The target is methylmalonyl-CoA epimerase from a Chloroflexota bacterium.

Target sequence: MKVKKLHHIAVAVKDIELVLEDYVKVLGLPRAPVQEVASQAVKGCLIPVGDGEIELIQPTDPQGGVAKFLERRGEALHHVCFQVEDVNQTLKELEGKGVQLIDKQARPGLAGMVGFLHPRSTQGTLVELCQPAPGKGH

Starting binder sequence: SAVDQLLEMVRDLRELTRELMEEARDEGIDEIVEDLEEVEERLEDIEERAKRIGDDDAELQKLEREYERAYGDFMYLLLKFLELNR

Here is the predicted structure of the unmutated complex.
């Protein structure tokens, strides 16, 4: 099966600790660790919600793309991510069917190996595919 | 190799960047064209440096960070283009 499940919905936020605290206290969600992803100039947190996760991302570089997104859009949904068995194989199959891609090959991300489809292929929604690292997605 | 993978990713992103510049010009959304030209210039520089890198691991890591920054800037500009072109 190409798509195994909805892995996460990502939200760009100005203050990840504040938003995480709200999710814990208001919605009763479990607290999860905040991790820095220096290569992508963000702090991120994957909060378990049933079989999926909410990803919070906060920019760490005020000149970076996520910071500019926040300046223009405010705090908002950024992308949705679907889990697949093998991101590289799935990207190759989609390209062979004429689907436009941002990433033609998988790259490292907070949710394991990841790759984005071009939003023109999904009516403007930014869609990510992921393959969690072994042992993380038990 | 890691250098070959970086080169492939940079070339792919350069193609995407140039395509978006063409689309932005065609749609009259000039607001982002200069920013995309800057991203393309940075990617061109990364590609040329990667071709000459040899076994310099520190320089490779620097180029990888520069690629990631350009990727983020491209992603922002793509999303901005889609919003402006609605």
């Amino acid at each position: 099966m190409k798509v195994k499940k909805l892995h996460h919905i990502a939200v760009a936020v100005k203050d990840i600790e504040l938003v995480l605290e709200d999710y814990v206290k208001v919605l009763g969600l479990p607290r999860a660790p905040v991790q820095e992803v220096a290569s992508q100039a963000v702090k991120g947190c994957l909060i378990p919600v049933g079989d999926g996760e909410i990803e919070l991302i906060q920019p760490t570089d005020p000149q970076g793309g996520v910071a500019k997104f926040l300046e223009r859009r405010g705090e908002a949904l950024h992308h949705v991510c679907f889990q697949v068995e093998d991101v590289n194989q799935t990207l190759k199959e989609l390209e062979g069917k004429g689907v436009q891609l941002i990433d033609k090959q998988a790259r490292p991300g907070l949710a394991g190996m990841v790759g984005f489809l071009h939003p023109r292929s999904t009516q403007g929604t930014l869609v990510e595919l992921c393959q969690p690292a072994p042992g993380k997605g038990h | 190799s890691a250098v070959d993978q970086l080169l492939e990713m940079v070339r792919d992103l350069r193609e995407l960047t140039r395509e978006l510049m063409e689309e932005a010009r065609d749609e009259g959304i000039d607001e982002i064209v200069e920013d995309l030209e800057e991203v393309e210039e940075r990617l061109e520089d990364i590609e040329e440096r990667a071709k000459r890198i040899g076994d310099d691991d520190a320089e490779l890591q620097k180029l990888e960070r520069e690629y990631e920054r350009a990727y983020g800037d491209f992603m922002y500009l793509l999303l901005k283009f889609l919003e402006l072109n609605r």

Every structure and every effect on binding described here is a computed prediction, not a measurement.

Q: The binder's Tyr71 rests against target Ile102, Asp103 and Arg107, hydrogen-bonding to Asp103. What does arginine do in its place?

A: The swap is predicted to be tolerated, and the starting design remains the reference, the best so far. Arg71 forms a salt bridge with Asp103, perhaps offset by losing Ile102 and bringing positive charge near Arg107.

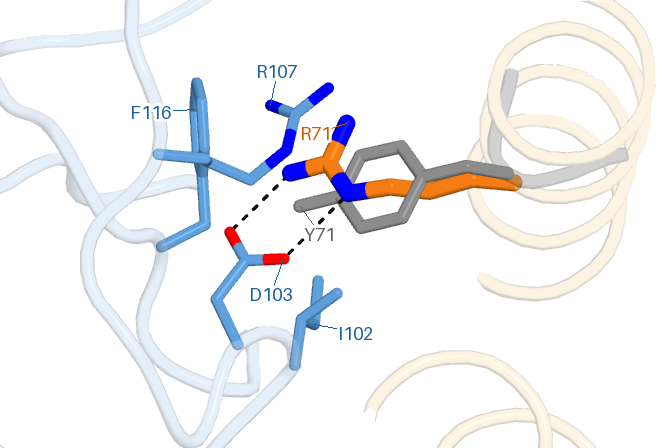
Arginine in place of binder Tyr71, with the old side chain gray, the new one orange, and target Ile102, Asp103, Arg107 and Phe116 blue. Throughout, dashed lines are the polar contacts of just the one model drawn; the description keeps to bonds found in a majority of the models.

Q: Binder Glu83 forms a salt bridge with target Arg72 and touches Arg73. What if it becomes aspartate?

A: This is predicted to be tolerated, leaving the reference unchanged. The shorter acid pairs with both arginines, so charge may matter more than reach.

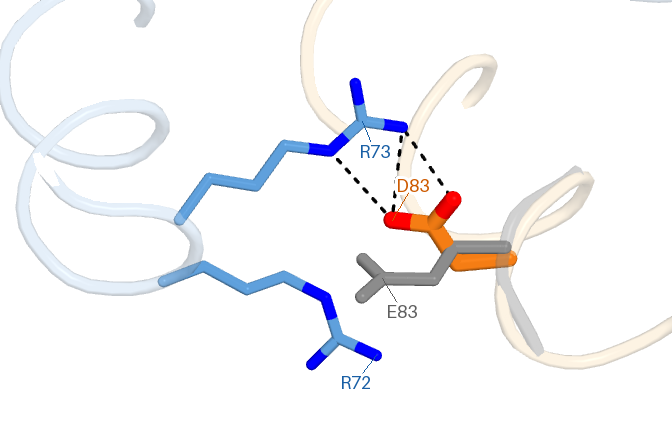
Aspartate in place of Glu83, with target Arg72 and Arg73.

Q: What about tryptophan in place of that same Glu83, plus aspartate in place of binder Met9, which lies against target Gln105?

A: The pair is predicted to be damaging and is dropped. Trp83 lies against target Phe69, Arg72 and Arg73 but cannot form a salt bridge, while Asp9 only grazes Gln105. Either loss could contribute.

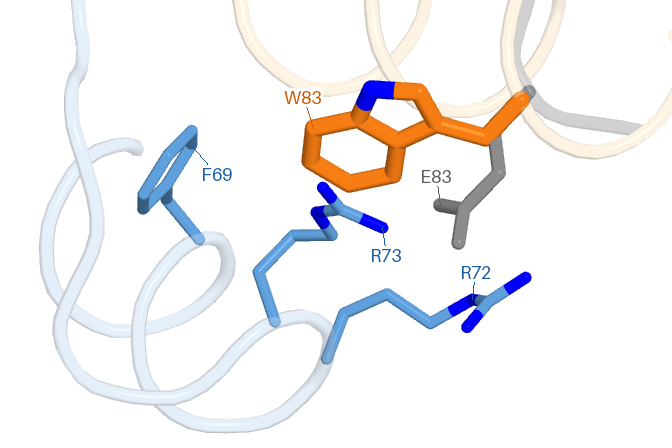
Tryptophan in place of Glu83, with target Phe69, Arg72 and Arg73.

Q: Binder Asp12 touches target Lys104. How does asparagine fare there?

A: The swap is predicted to be advantageous, and this design becomes the reference. Asn12 keeps the Lys104 contact and hydrogen-bonds to the backbone of target Ile102. An amide can donate a hydrogen bond where a carboxylate cannot, which may explain the gain, even though binder Gln5 loses its bond to target Gln105.

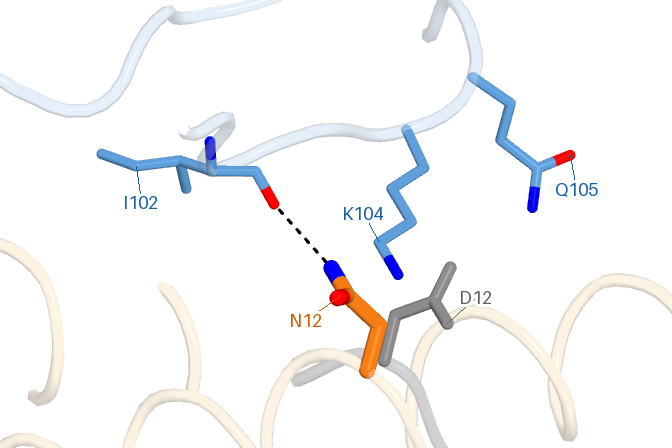
Asparagine in place of Asp12, with target Ile102, Lys104 and Gln105.

Q: Binder Leu16 nestles against target Ile102. What happens with tryptophan in its place?

A: It is predicted to be severely damaging and is discarded. Trp16 reaches target Gln100, Leu101 and His118 and bonds to the Leu101 backbone, but leaves Ile102. The bulky ring probably disrupts a close hydrophobic fit.

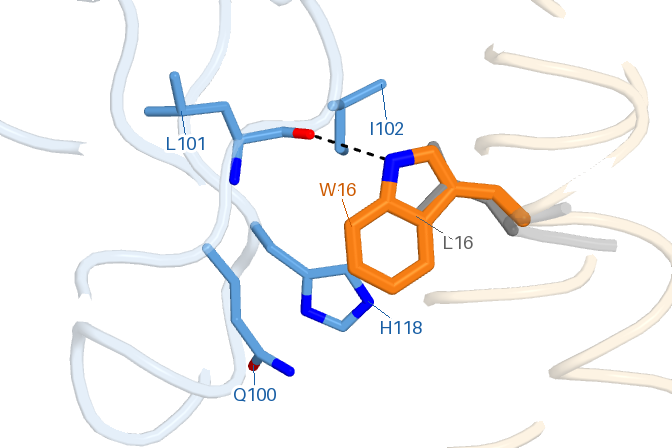
Tryptophan in place of Leu16, with target Gln100, Leu101, Ile102 and His118.

Q: In the reference, binder Glu83 pairs with both target Arg72 and Arg73. What if isoleucine replaces it?

A: This is predicted to be highly damaging, so glutamate stays. Ile83 touches only target Gly124, and binder Lys80 loses its packing against Arg72. As this swap comes alone, it suggests that the salt bridges matter.

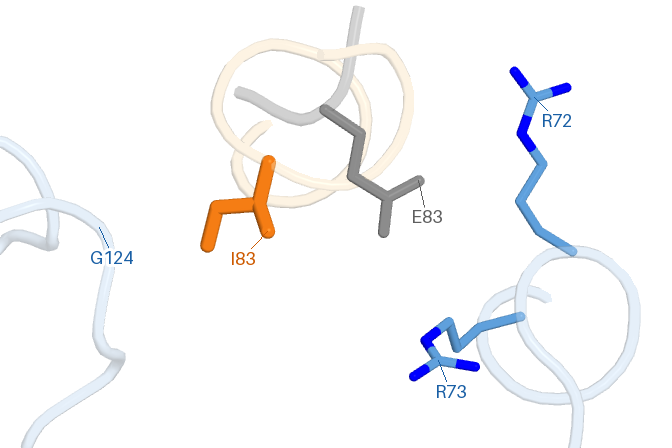
Isoleucine in place of Glu83, with target Arg72, Arg73 and Gly124.

Q: Binder Glu19 grazes target Gln100, and binder Arg69 pairs with target Asp61. What follows from arginine in place of Glu19 and phenylalanine in place of Arg69?

A: The step is predicted to be strongly damaging and is not kept. Arg19 finds no lasting partner, and Phe69 lies against target Ala41, Asp61 and Gly64 with no charge to offer. The lost salt bridge is a plausible cause, though neither swap is tested alone.

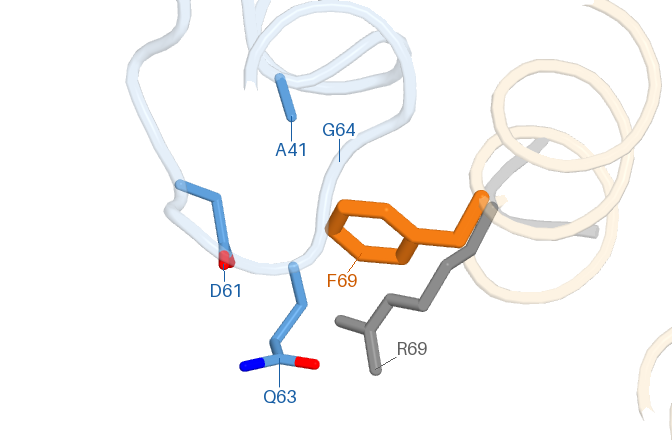
Phenylalanine in place of Arg69, with target Ala41, Asp61, Gln63 and Gly64.

Q: Binder Glu68 touches target Ser39 and pairs with Arg107, while binder Tyr71 now hydrogen-bonds to both Asp103 and Arg107. What about aspartate in place of Glu68 and phenylalanine in place of Tyr71?

A: Together they are predicted to be severely damaging, and the reference stands. Asp68 keeps its partners. Phe71 retains the packing and adds target Phe116, but has no hydroxyl for hydrogen bonds. Since arginine was tolerated here, a polar tip may be what counts, although the shorter acid could share the blame.

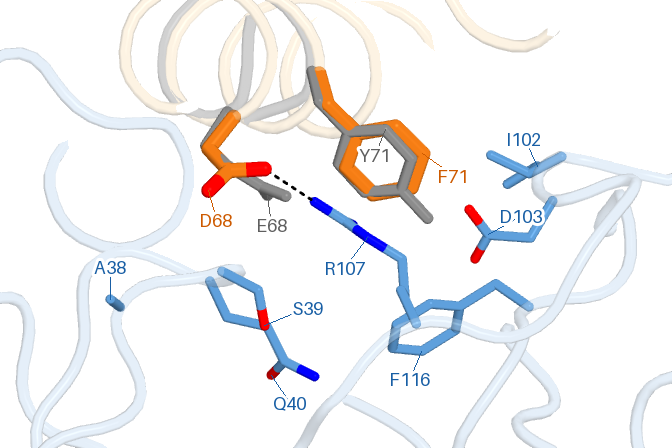
Phenylalanine in place of Tyr71 and aspartate in place of Glu68, with target Ser39, Ile102, Asp103, Arg107 and Phe116.

Q: Binder Glu23 pairs with target Arg120, and binder Asp73 with target Lys68. What if aspartate replaces Glu23 and glutamate replaces Asp73?

A: The exchange is predicted to be damaging and is set aside. Both salt bridges survive, so the contacts do not explain the result.

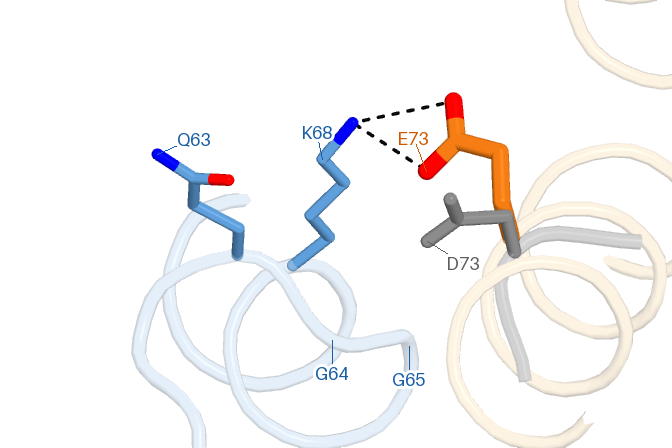
Glutamate in place of Asp73, with target Gln63, Gly64, Gly65 and Lys68.

Q: Binder Leu78 sits against target His118 and Pro119, and Glu83 holds the two target arginines. How do valine in place of Leu78 and tyrosine in place of Glu83 fare?

A: This step is predicted to be very damaging, and neither swap is kept. Val78 reaches only Pro119, and Tyr83 merely brushes target Arg73 and Gly124. Losing the acid again is a likely factor, and the smaller valine may add to the cost.

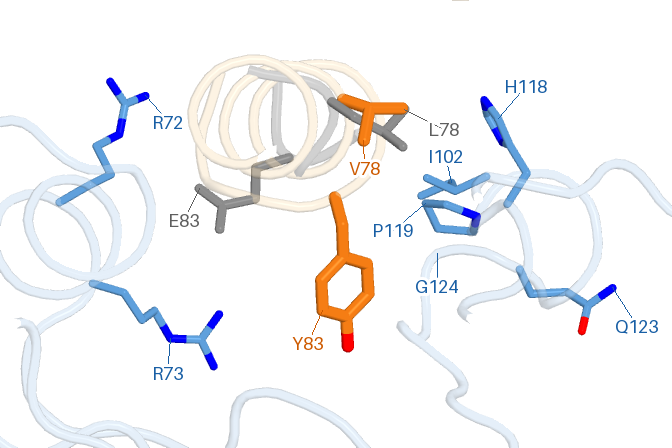
Valine in place of Leu78 and tyrosine in place of Glu83, with target Arg72, Arg73, His118, Pro119 and Gly124.

Q: Binder Tyr76 lies along target Gly65, Lys68, Phe69 and Arg72, while binder Glu68 contacts Ser39 and Arg107. What about arginine in place of Tyr76 and glutamine in place of Glu68?

A: The combination is predicted to be severely damaging and is dropped. The complex cannot be modelled reliably, so new contacts are unknown. Removing an acid and adding a base may both be unwelcome beside these positively charged target residues.

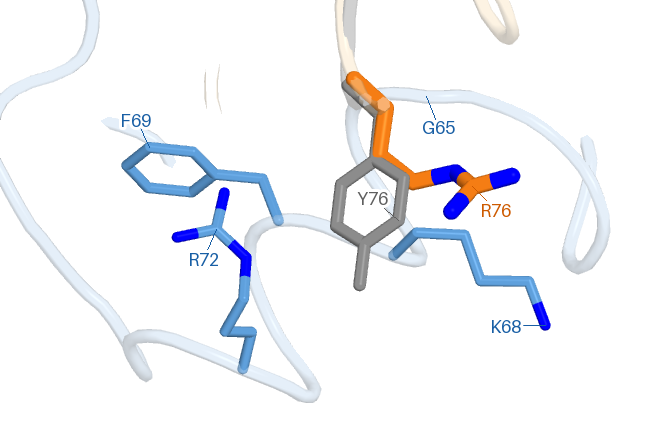
Arginine in place of Tyr76, with target Gly65, Lys68, Phe69 and Arg72.

Q: What happens with threonine in place of binder Glu19, at the edge of target Gln100, and glutamine in place of binder Glu23, the partner of target Arg120?

A: The swaps are predicted to be damaging, so both glutamates stay. Thr19 makes no stable contact and Gln23 only skims Arg120. The missing salt bridge may be responsible, but its effect is not isolated.

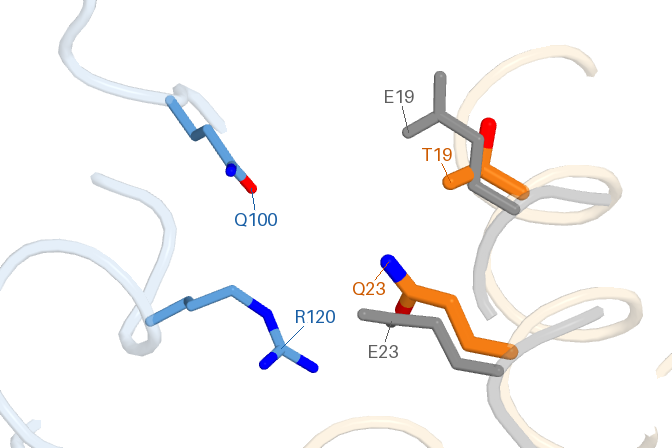
Glutamine in place of Glu23 and threonine in place of Glu19, with target Gln100 and Arg120.

Q: Binder Glu8 brushes target Gln105, and binder Met9 rests on it. What about aspartate in place of Glu8 and lysine in place of Met9?

A: Both together are predicted to be tolerated, and the reference holds. Asp8 remains marginal and Lys9 has no consistent partner, suggesting that this edge contributes little.

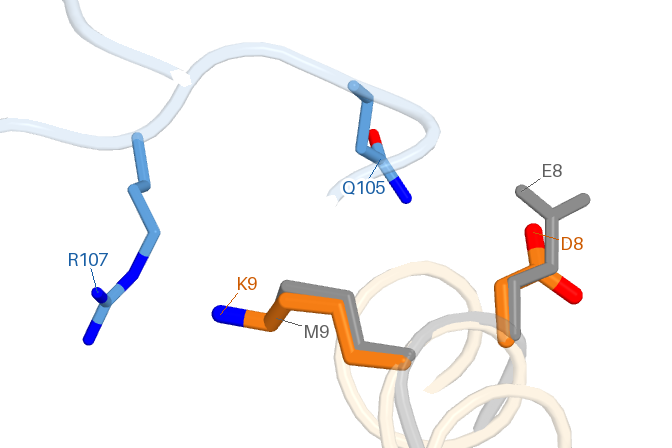
Lysine in place of Met9 and aspartate in place of Glu8, with target Gln105 and Arg107.

Q: Binder Gly72 makes only glancing contact with target Gly65. What does serine do in its place?

A: Serine is predicted to be tolerated but is not adopted. It hydrogen-bonds to the Gly65 backbone, a gain perhaps cancelled by the cost of taking a hydroxyl out of water.

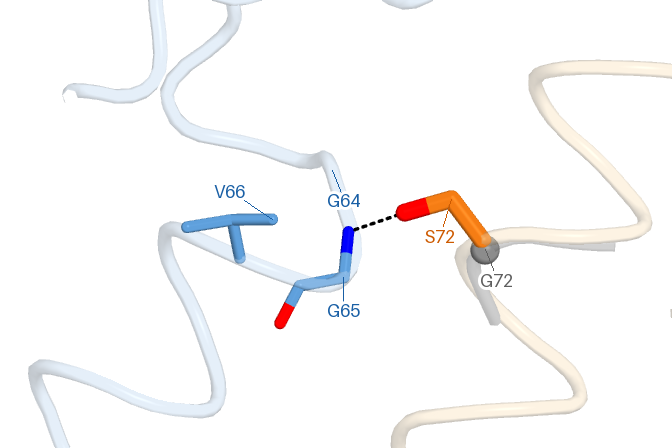
Serine in place of Gly72, with target Gly64, Gly65 and Val66.

Q: And histidine alone in place of binder Met9, against target Gln105?

A: This swap is predicted to be tolerated, with no change of reference. His9 keeps the contact, and binder Glu8 gains a hydrogen bond to Gln105. Position 9 again looks permissive.

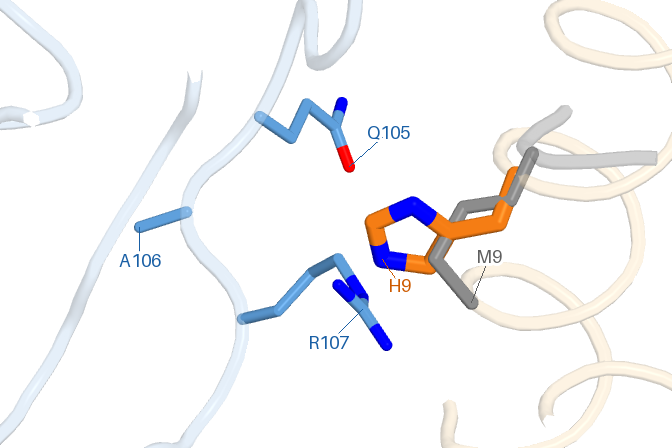
Histidine in place of Met9, with target Gln105, Ala106 and Arg107.

Q: Binder Tyr76 covers target Gly65, Lys68, Phe69 and Arg72, and binder Leu82 touches target Pro119. How do asparagine in place of Tyr76 and phenylalanine in place of Leu82 fare?

A: The pair is predicted to be advantageous, and both swaps join Asn12 in the new reference. Asn76 still touches Gly65 and Lys68, and hydrogen-bonds to Arg72 and the Phe69 backbone. Phe82 spreads across target His118, Pro119, Arg120 and Gly124. The gain could come from the new bonds, the broader packing or both.

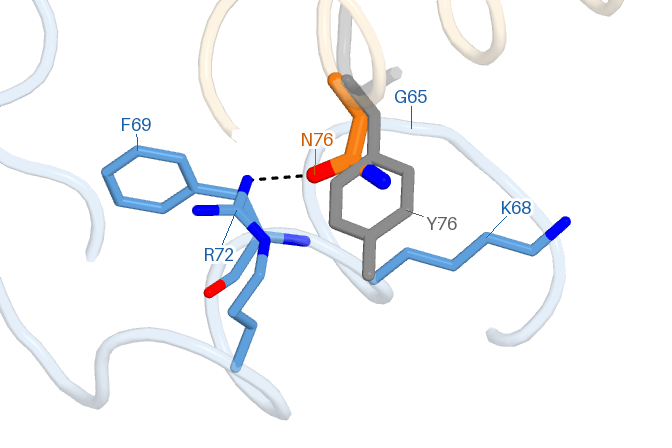
Asparagine in place of Tyr76, with target Gly65, Lys68, Phe69 and Arg72.

Q: Binder Ile46 has no regular target contact, and Glu83 still pairs with target Arg72 and Arg73. What about valine in place of Ile46 and aspartate in place of Glu83?

A: The step is predicted to be tolerated and is not carried forward. Val46 stays off the interface and Asp83 keeps both salt bridges, so either acid seems to serve.

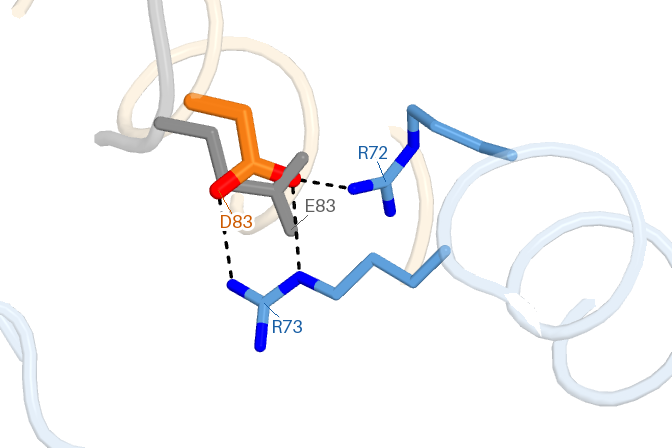
Aspartate in place of Glu83, with target Arg72 and Arg73.

Q: Binder Asp4 has no lasting target partner, and binder Lys80 leans on target Arg72. What if glutamine replaces Asp4 and histidine replaces Lys80?

A: These swaps are predicted to be tolerated, and the reference is unchanged. Gln4 also lacks a partner and His80 keeps the Arg72 contact, which apparently does not require lysine.

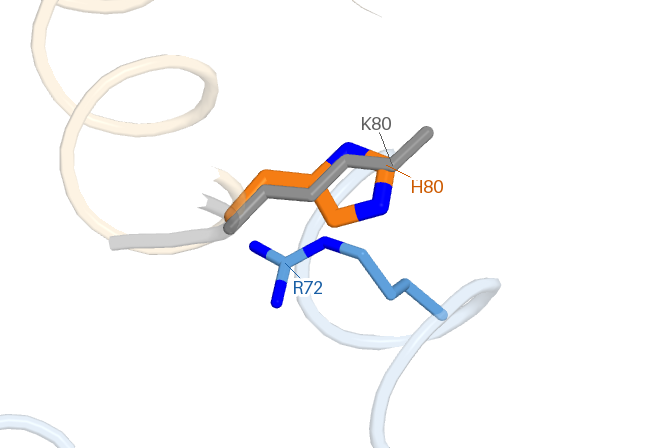
Histidine in place of Lys80, with target Arg72.

The best design overall carries Asn12, Asn76 and Phe82. It is predicted to bind better than the starting design, with a confidently modelled interface.

Final binder sequence: SAVDQLLEMVRNLRELTRELMEEARDEGIDEIVEDLEEVEERLEDIEERAKRIGDDDAELQKLEREYERAYGDFMNLLLKFFELNR

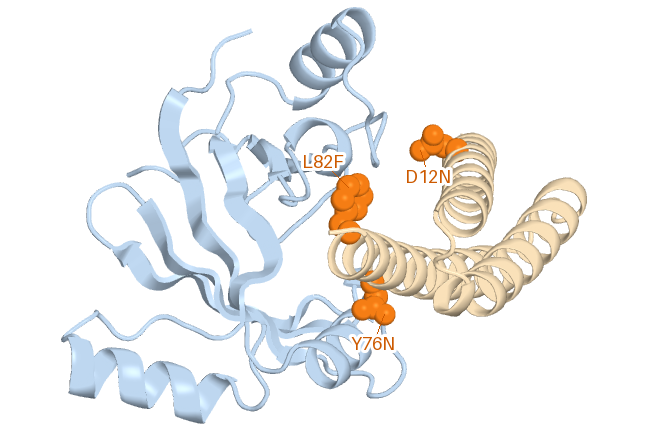
The final complex, with the target pale blue, the binder pale orange and the side chains that differ from the start as orange spheres.

The predictions favor a hydrophobic center ringed by polar partners. Binder Leu16, Tyr71, Met75 and Leu78 gather around target Ile102, while Leu79 meets target Phe69 and Leu126, though positions 75 and 79 are never varied. Asparagine is favored at binder position 12, where it bonds to the target backbone. Asn76 and Phe82 are favored as a pair, supplying a small polar side chain and a broad aromatic one.

The clearest charge preference is for an acid at binder position 83, facing target Arg72 and Arg73. Paired swaps suggest, less firmly, keeping Glu23 for target Arg120, Glu68 for Arg107, Arg69 for Asp61 and a hydrogen-bonding tip at position 71. Binder positions 4, 8, 9, 46, 72 and 80 allow some variation. The predictions argue against tryptophan at position 16 and against trading salt bridges for hydrophobic contact.